Interviewer: The target is an EamA domain-containing protein from Aspergillus, possibly a single domain of it.

Target sequence: MPQITQYLFTLQSLPLLGSGVYTLLFPASAAQSPYFPLRGVSAGTIQAMSLSSLTLGTFYAIAAYQNNIPLMVATVPTRLLAAVVFYRTGEAAWRKVAPFEAVMGVVTALGVWFGR

Starting minibinder: SKKLSKKEQEEIIDLLFFLAVFFGHGSYVYVVQKLEKKYPDDIPEIAIKVHFKMFKYFIKNLN

Modelled complex:
Amino acid sequence: MPQITQYLFTLQSLPLLGSGVYTLLFPASAAQSPYFPLRGVSAGTIQAMSLSSLTLGTFYAIAAYQNNIPLMVATVPTRLLAAVVFYRTGEAAWRKVAPFEAVMGVVTALGVWFGR
Amino acid sequence: SKKLSKKEQEEIIDLLFFLAVFFGHGSYVYVVQKLEKKYPDDIPEIAIKVHFKMFKYFIKNLN
């Protein structure tokens, strides 16, 4: 059943929606948080990006509902590449993001493989 | 005159949109963090335009 792929891709939408709501409502707190790599970013820019985070999260959830395999597969190599880049840049906050990107890419690839 | 030309702003908007959709929102945030240091007056408007471009793209491509 393709439900495993839909389930796993939907899990990727949750961090986007959650972080989007948080950074939209509390941009000053987000800018000072050690868990978000937003230091030096103005509150207006943070809120604009939070709207994009909400839009992207909604897009991923709809794509999972539609079982849009081409879209889900297209994100795998690019997220894995992003994980490599974040690990190699040397900034501590971005190195913490790298495992997340790698896990999401691998999880998506496994979901597509097992949910076929 | 402007710190970024209109052509340069459009190129950055396209780049950030592509990064956000295909490389992940984290990649978009990464580049914005670097760009805002150089162009602090331009980046908030650019980020809003990326959002609207993303929204328009999704409406067109999810129907």

Designer: All structures and outcomes here are computed predictions, and none has been measured experimentally.

Interviewer: Is the binder's F22D mutant expected to keep, gain or lose binding?

Designer: Likely to keep it. Residue 22 hydrogen-bonds to target Thr78 through its backbone, which aspartate does just as phenylalanine did. The starting design remains our template.

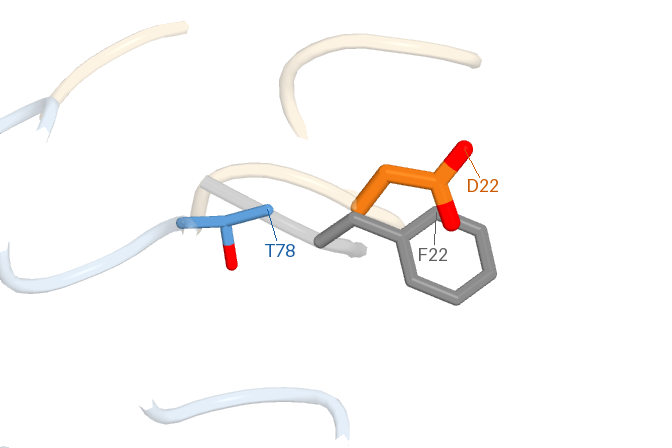
F22D beside target Thr78, with the old side chain gray, the new one orange and the target blue. Throughout, dashed lines are the polar contacts of just the one model drawn; the discussion ignores those that don't recur across predictions.

Interviewer: Does Y30S/E36A/I48V/M54T hold the target more firmly than the template?

Designer: Less firmly, by prediction, and its placement is uncertain. In the template, Tyr30 lies against target Phe86 and Trp94, Glu36 hydrogen-bonds to target Ser42 and Thr45, and Met54 meets target Ser52, Thr55 and Leu56. Shrinking them all probably costs support, but no swap can be singled out.

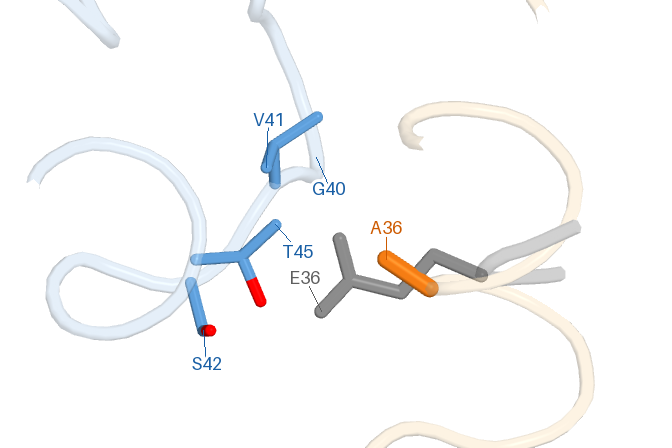
E36A with target Gly40, Val41, Ser42 and Thr45.

Interviewer: Is A47S a tighter or looser binder?

Designer: Neither; predicted affinity is about level. Serine, like alanine, only grazes target Thr45, Ala48, Met49 and Ser52. The template stays.

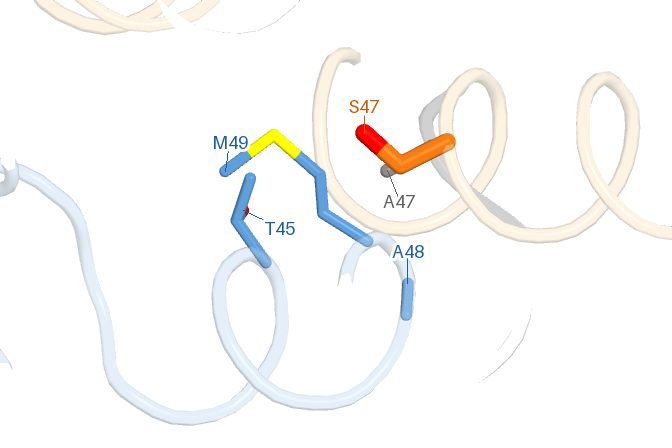
A47S with target Thr45, Ala48 and Met49.

Interviewer: How does G26N compare in affinity?

Designer: It outperforms the template in the model and replaces it. Glycine hardly reached the target, whereas asparagine rests against target Phe86 and Val97 and hydrogen-bonds to Glu101. Its amide seems suited to a greasy patch with an acidic neighbor. Binder Gln33 also gains a hydrogen bond to the backbone of target Pro37.

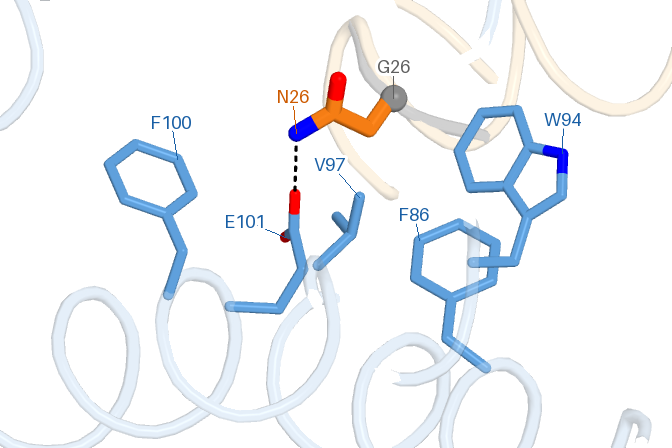
G26N with target Phe86, Trp94, Val97, Phe100 and Glu101.

Interviewer: Should F23T keep, gain or lose binding?

Designer: It is likely to lose binding. The phenylalanine ring covers target Thr78 and Leu81, while threonine reaches only Thr78. Binder Phe22 also slips off target Ala74.

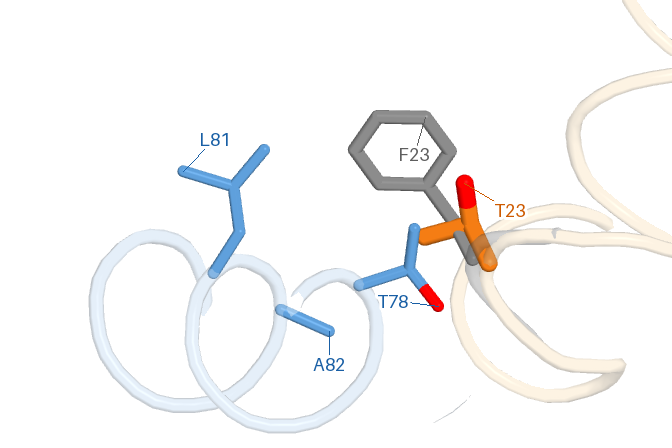
F23T with target Thr78, Leu81 and Ala82.

Interviewer: Is the target bound more firmly with F23S?

Designer: No, less firmly in the prediction. Serine merely brushes the target, and binder Val21 loses its backbone hydrogen bond to target Tyr60. Both small polar replacements suggest that this template benefits from hydrophobic bulk here.

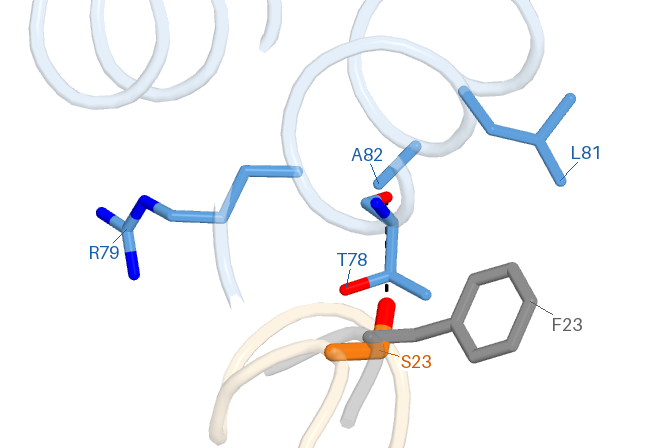
F23S with target Thr78, Arg79, Leu81 and Ala82.

Interviewer: Tighter or looser with K2P?

Designer: Predicted tighter, so it joins G26N in the template. Neither lysine nor proline makes lasting contact with the target from this loop, so the contacts leave the gain unexplained.

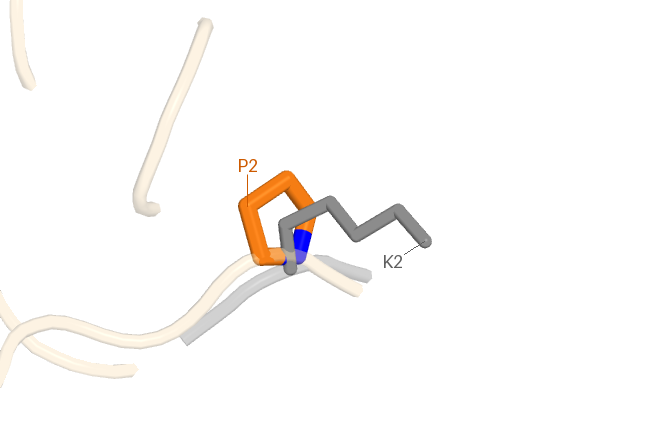
K2P, with no target residue near enough to draw.

Interviewer: Where does Y28E stand against the template?

Designer: Its computed affinity is a close match. Tyrosine's packing against target Met49 gives way to a glutamate hydrogen bond with target Ser52, while binder His25 loses its bond to the backbone of target Ser53. The changes may roughly cancel, and Tyr28 stays.

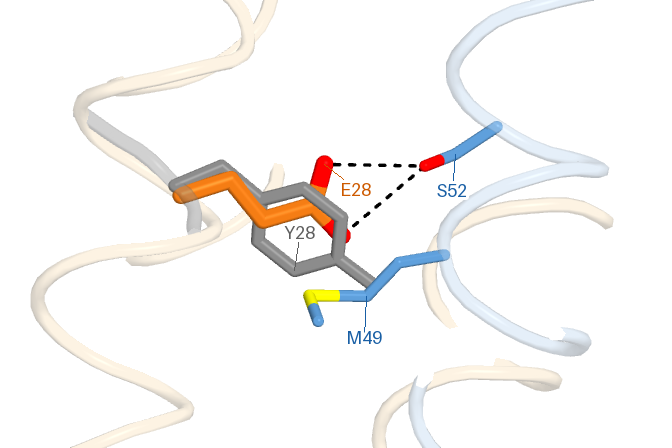
Y28E with target Met49 and Ser52.

Interviewer: What is expected of A47L: binding kept, gained or lost?

Designer: Likely lost, to a degree. Leucine presses against target Thr45 and Ala48, which alanine only skimmed, but binder Val21 loses its bond to target Tyr60. Extra bulk here may nudge the binder out of position.

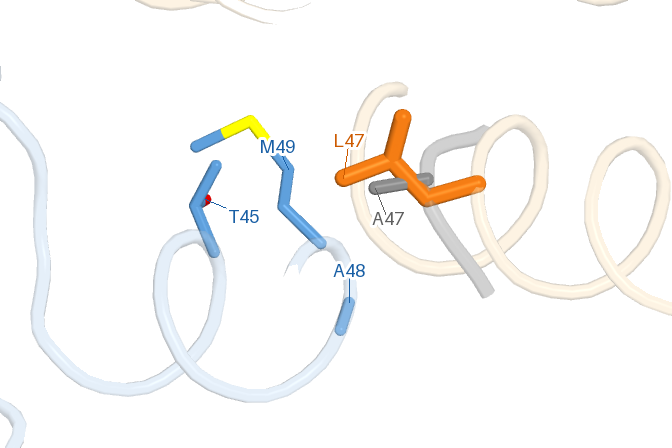
A47L with target Thr45, Ala48 and Met49.

Interviewer: Does H25S/Q33E/A47W/N63T bind more firmly?

Designer: No, less firmly, the model says. Ser25 gives up histidine's packing on target Leu16, Met49, Ser52 and Ser53. Glu33 loses glutamine's hydrogen bonds and puts a negative charge near target Glu91. Trp47 adds contacts around target Ala48, Leu51 and Ser52, while Thr63 has no stable partner. The blame can't be divided among them.

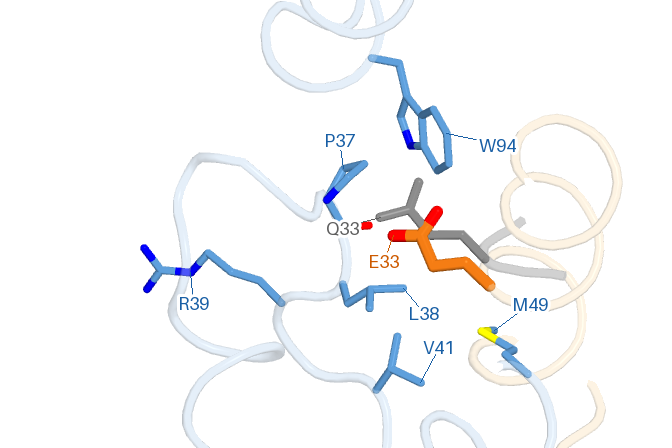
Q33E with target Pro37, Leu38, Arg39, Val41, Met49 and Trp94.

Interviewer: Is S27N tighter or looser?

Designer: Looser, as modelled. Both residues only graze target Ala82 and Phe86. Binder Val21 and Phe22 lose their contacts with target Tyr60 and Ala74, so the cost may be indirect.

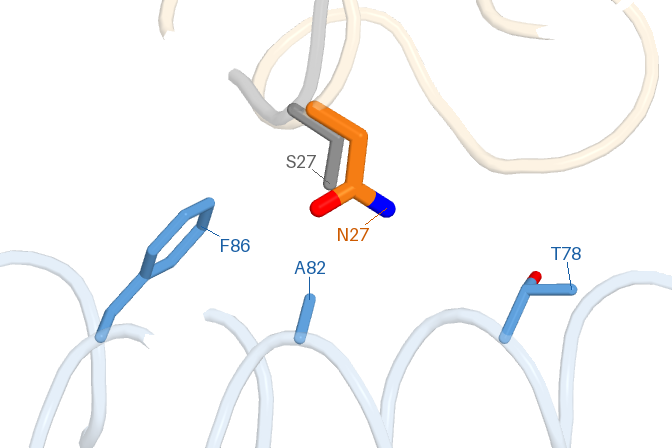
S27N with target Thr78, Ala82 and Phe86.

Interviewer: How does F22D/S27P/H51S/F55I compare?

Designer: It far outperforms the template in predicted affinity, and all four swaps carry forward. Pro27 settles against target Phe86, which serine hardly touched. Ser51 trades histidine's hydrogen bond to target Thr55 for bonds to the backbone of target Ala48 and Ser52. Ile55 keeps phenylalanine's contact with target Thr55, and binder His25 gains a hydrogen bond to target Ser52.

Asp22 makes little contact, and F22D alone was neutral earlier. Smaller side chains at binder positions 51 and 55 may let their helix seat better, but the credit belongs to the set.

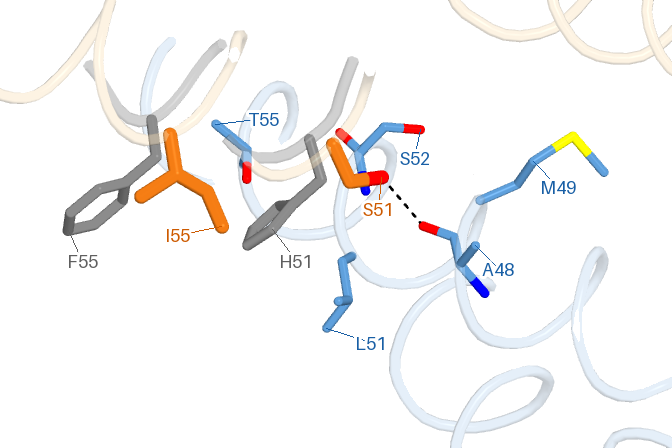
H51S and F55I with target Ala48, Met49, Leu51, Ser52 and Thr55.

Interviewer: Would D22G/N26L/P44E/I55V keep, gain or lose binding?

Designer: It is predicted to lose a great deal. Leu26 still meets target Phe86 but cannot hydrogen-bond to Glu101. Val55 shifts from target Thr55 to Leu51, Glu44 touches target Gly44, and Gly22 stays marginal. Losing asparagine's bond plausibly contributes, though the swaps aren't separated.

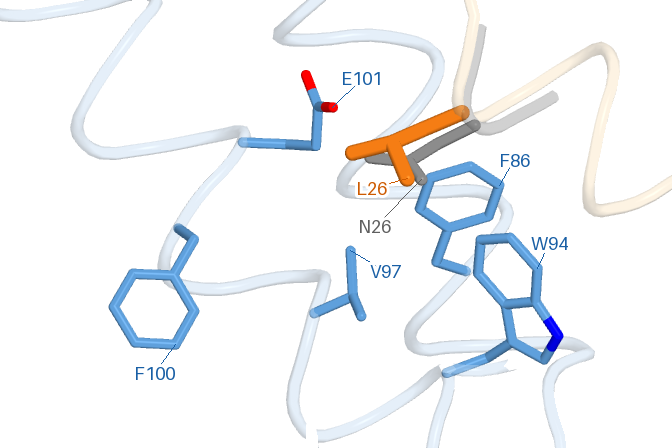
N26L with target Phe86, Trp94, Val97, Phe100 and Glu101.

Interviewer: Does V29F give a firmer hold?

Designer: No, a far weaker one is expected. Valine fits against target Met49 and Trp94. Phenylalanine keeps Met49 but exchanges Trp94 for Leu38, and binder His25 comes away from target Ser52 and Ser53. The ring is probably too large for this spot.

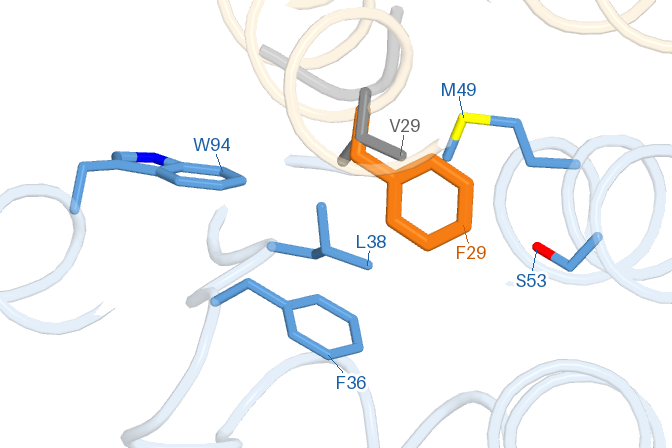
V29F with target Phe36, Leu38, Met49, Ser53 and Trp94.

Interviewer: Does E36Q come out tighter or looser?

Designer: Looser in the prediction, although glutamine keeps the hydrogen bonds to target Ser42 and Thr45 and its packing moves from Thr45 to Val41. A charged carboxylate may accept those bonds more strongly than a neutral amide does.

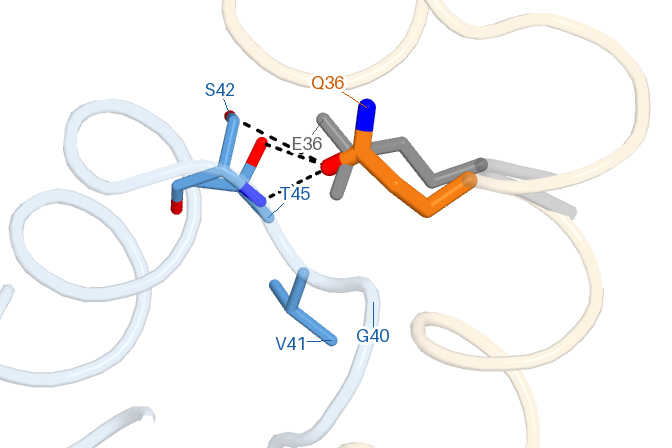
E36Q with target Gly40, Val41, Ser42 and Thr45.

Interviewer: How does F23L/N26W/I55Q/L62Y measure up?

Designer: It falls far short in computed affinity. Trp26 spreads across the target's aromatic patch, including Phe86, Trp94 and Phe100, but forfeits the Glu101 bond, and binder His25 loses target Ser52. Leu23 is peripheral, as Phe23 now is, Gln55 still meets target Thr55, and Tyr62 moves from target Ile62 to Phe59. The broader contact at binder position 26 doesn't rescue the combination.

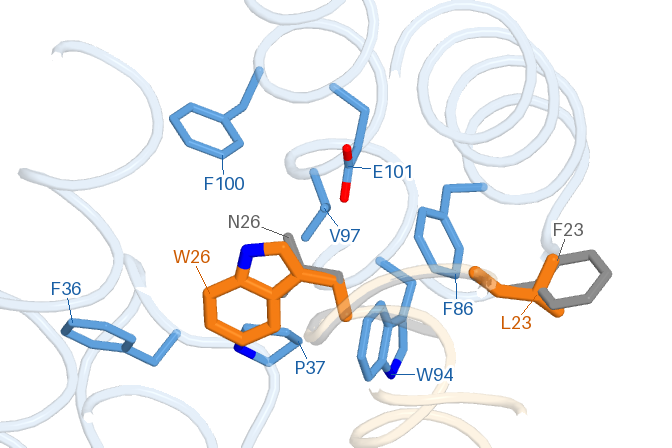
N26W and F23L with target Phe36, Pro37, Phe86, Trp94, Val97, Phe100 and Glu101.

Interviewer: Is Q33I likely to keep, gain or lose binding?

Designer: Likely to lose it heavily. Glutamine hydrogen-bonds to target Trp94 and the backbone of Pro37 and Arg39. Isoleucine retains only the packing against target Val41, probably leaving those polar groups without a partner.

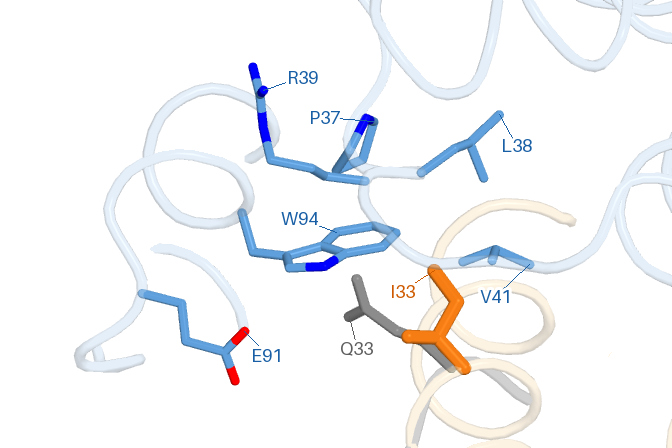
Q33I with target Pro37, Leu38, Arg39, Val41, Glu91 and Trp94.

Interviewer: Is the hold any firmer with N26G/Y30V/E36Q/S51P?

Designer: No, it is modelled as much weaker. Gly26 and Val30 both let go of the target's Phe86 patch. Gln36 loses the bond to the backbone of target Ser42, and Pro51 lacks serine's hydrogen bonds. Earlier single swaps favored Asn26 and Glu36, so several losses probably add up.

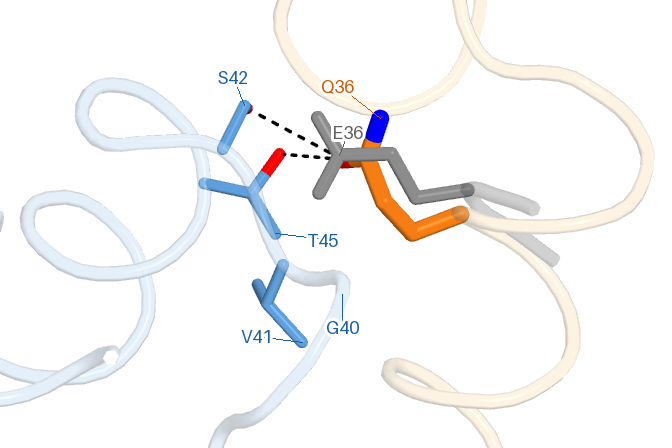
E36Q with target Gly40, Val41, Ser42 and Thr45.

Interviewer: Tighter or looser with A47V?

Designer: Far looser, by prediction. Valine pushes against target Ala48 and Met49, while binder His25 loses target Ser52 and binder Tyr28 leaves target Met49. With serine tolerated and leucine unfavorable, this position appears to have room only for a small side chain.

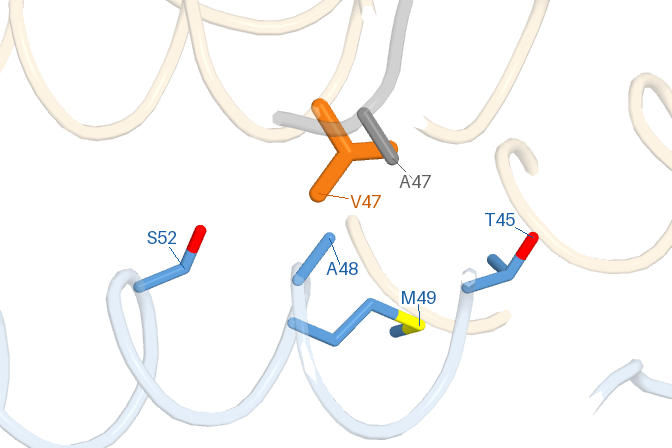
A47V with target Thr45, Ala48, Met49 and Ser52.

Interviewer: Which design is best overall?

Designer: The template carrying K2P/F22D/G26N/S27P/H51S/F55I. It is predicted to bind far better than the start, with a confidently modelled interface.

Final sequence: SPKLSKKEQEEIIDLLFFLAVDFGHNPYVYVVQKLEKKYPDDIPEIAIKVSFKMIKYFIKNLN

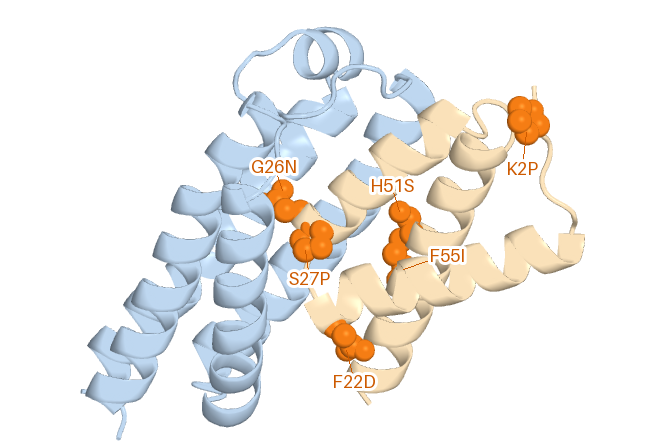
The final complex, with the target pale blue, the binder pale orange and side chains changed from the start as orange spheres.

Interviewer: What does this target want from a binder?

Designer: The predictions favor a second helix that combines snug packing with well-placed polar groups. On the binder, that means Asn26 reaching target Glu101, Gln33 bonding to the target's Pro37 to Arg39 loop and Trp94, and Glu36 meeting target Ser42 and Thr45. Compact Val29 fits against target Met49 and Trp94. His25 beside target Ser52, and Pro27 and Tyr30 on target Phe86, also belong to this face, though their support comes from combined swaps.

On the binder's third helix, the predictions favor alanine or serine at 47, with Ser51 and Ile55 as part of the best combination. Positions 22 and 28 tolerate an acidic residue. Avoid added bulk at 29 or 47, asparagine at 27, and swaps that remove the hydrogen bonds at 26 and 33 or the charge at 36. Small polar residues at 23 were also unfavorable while that position packed against the target.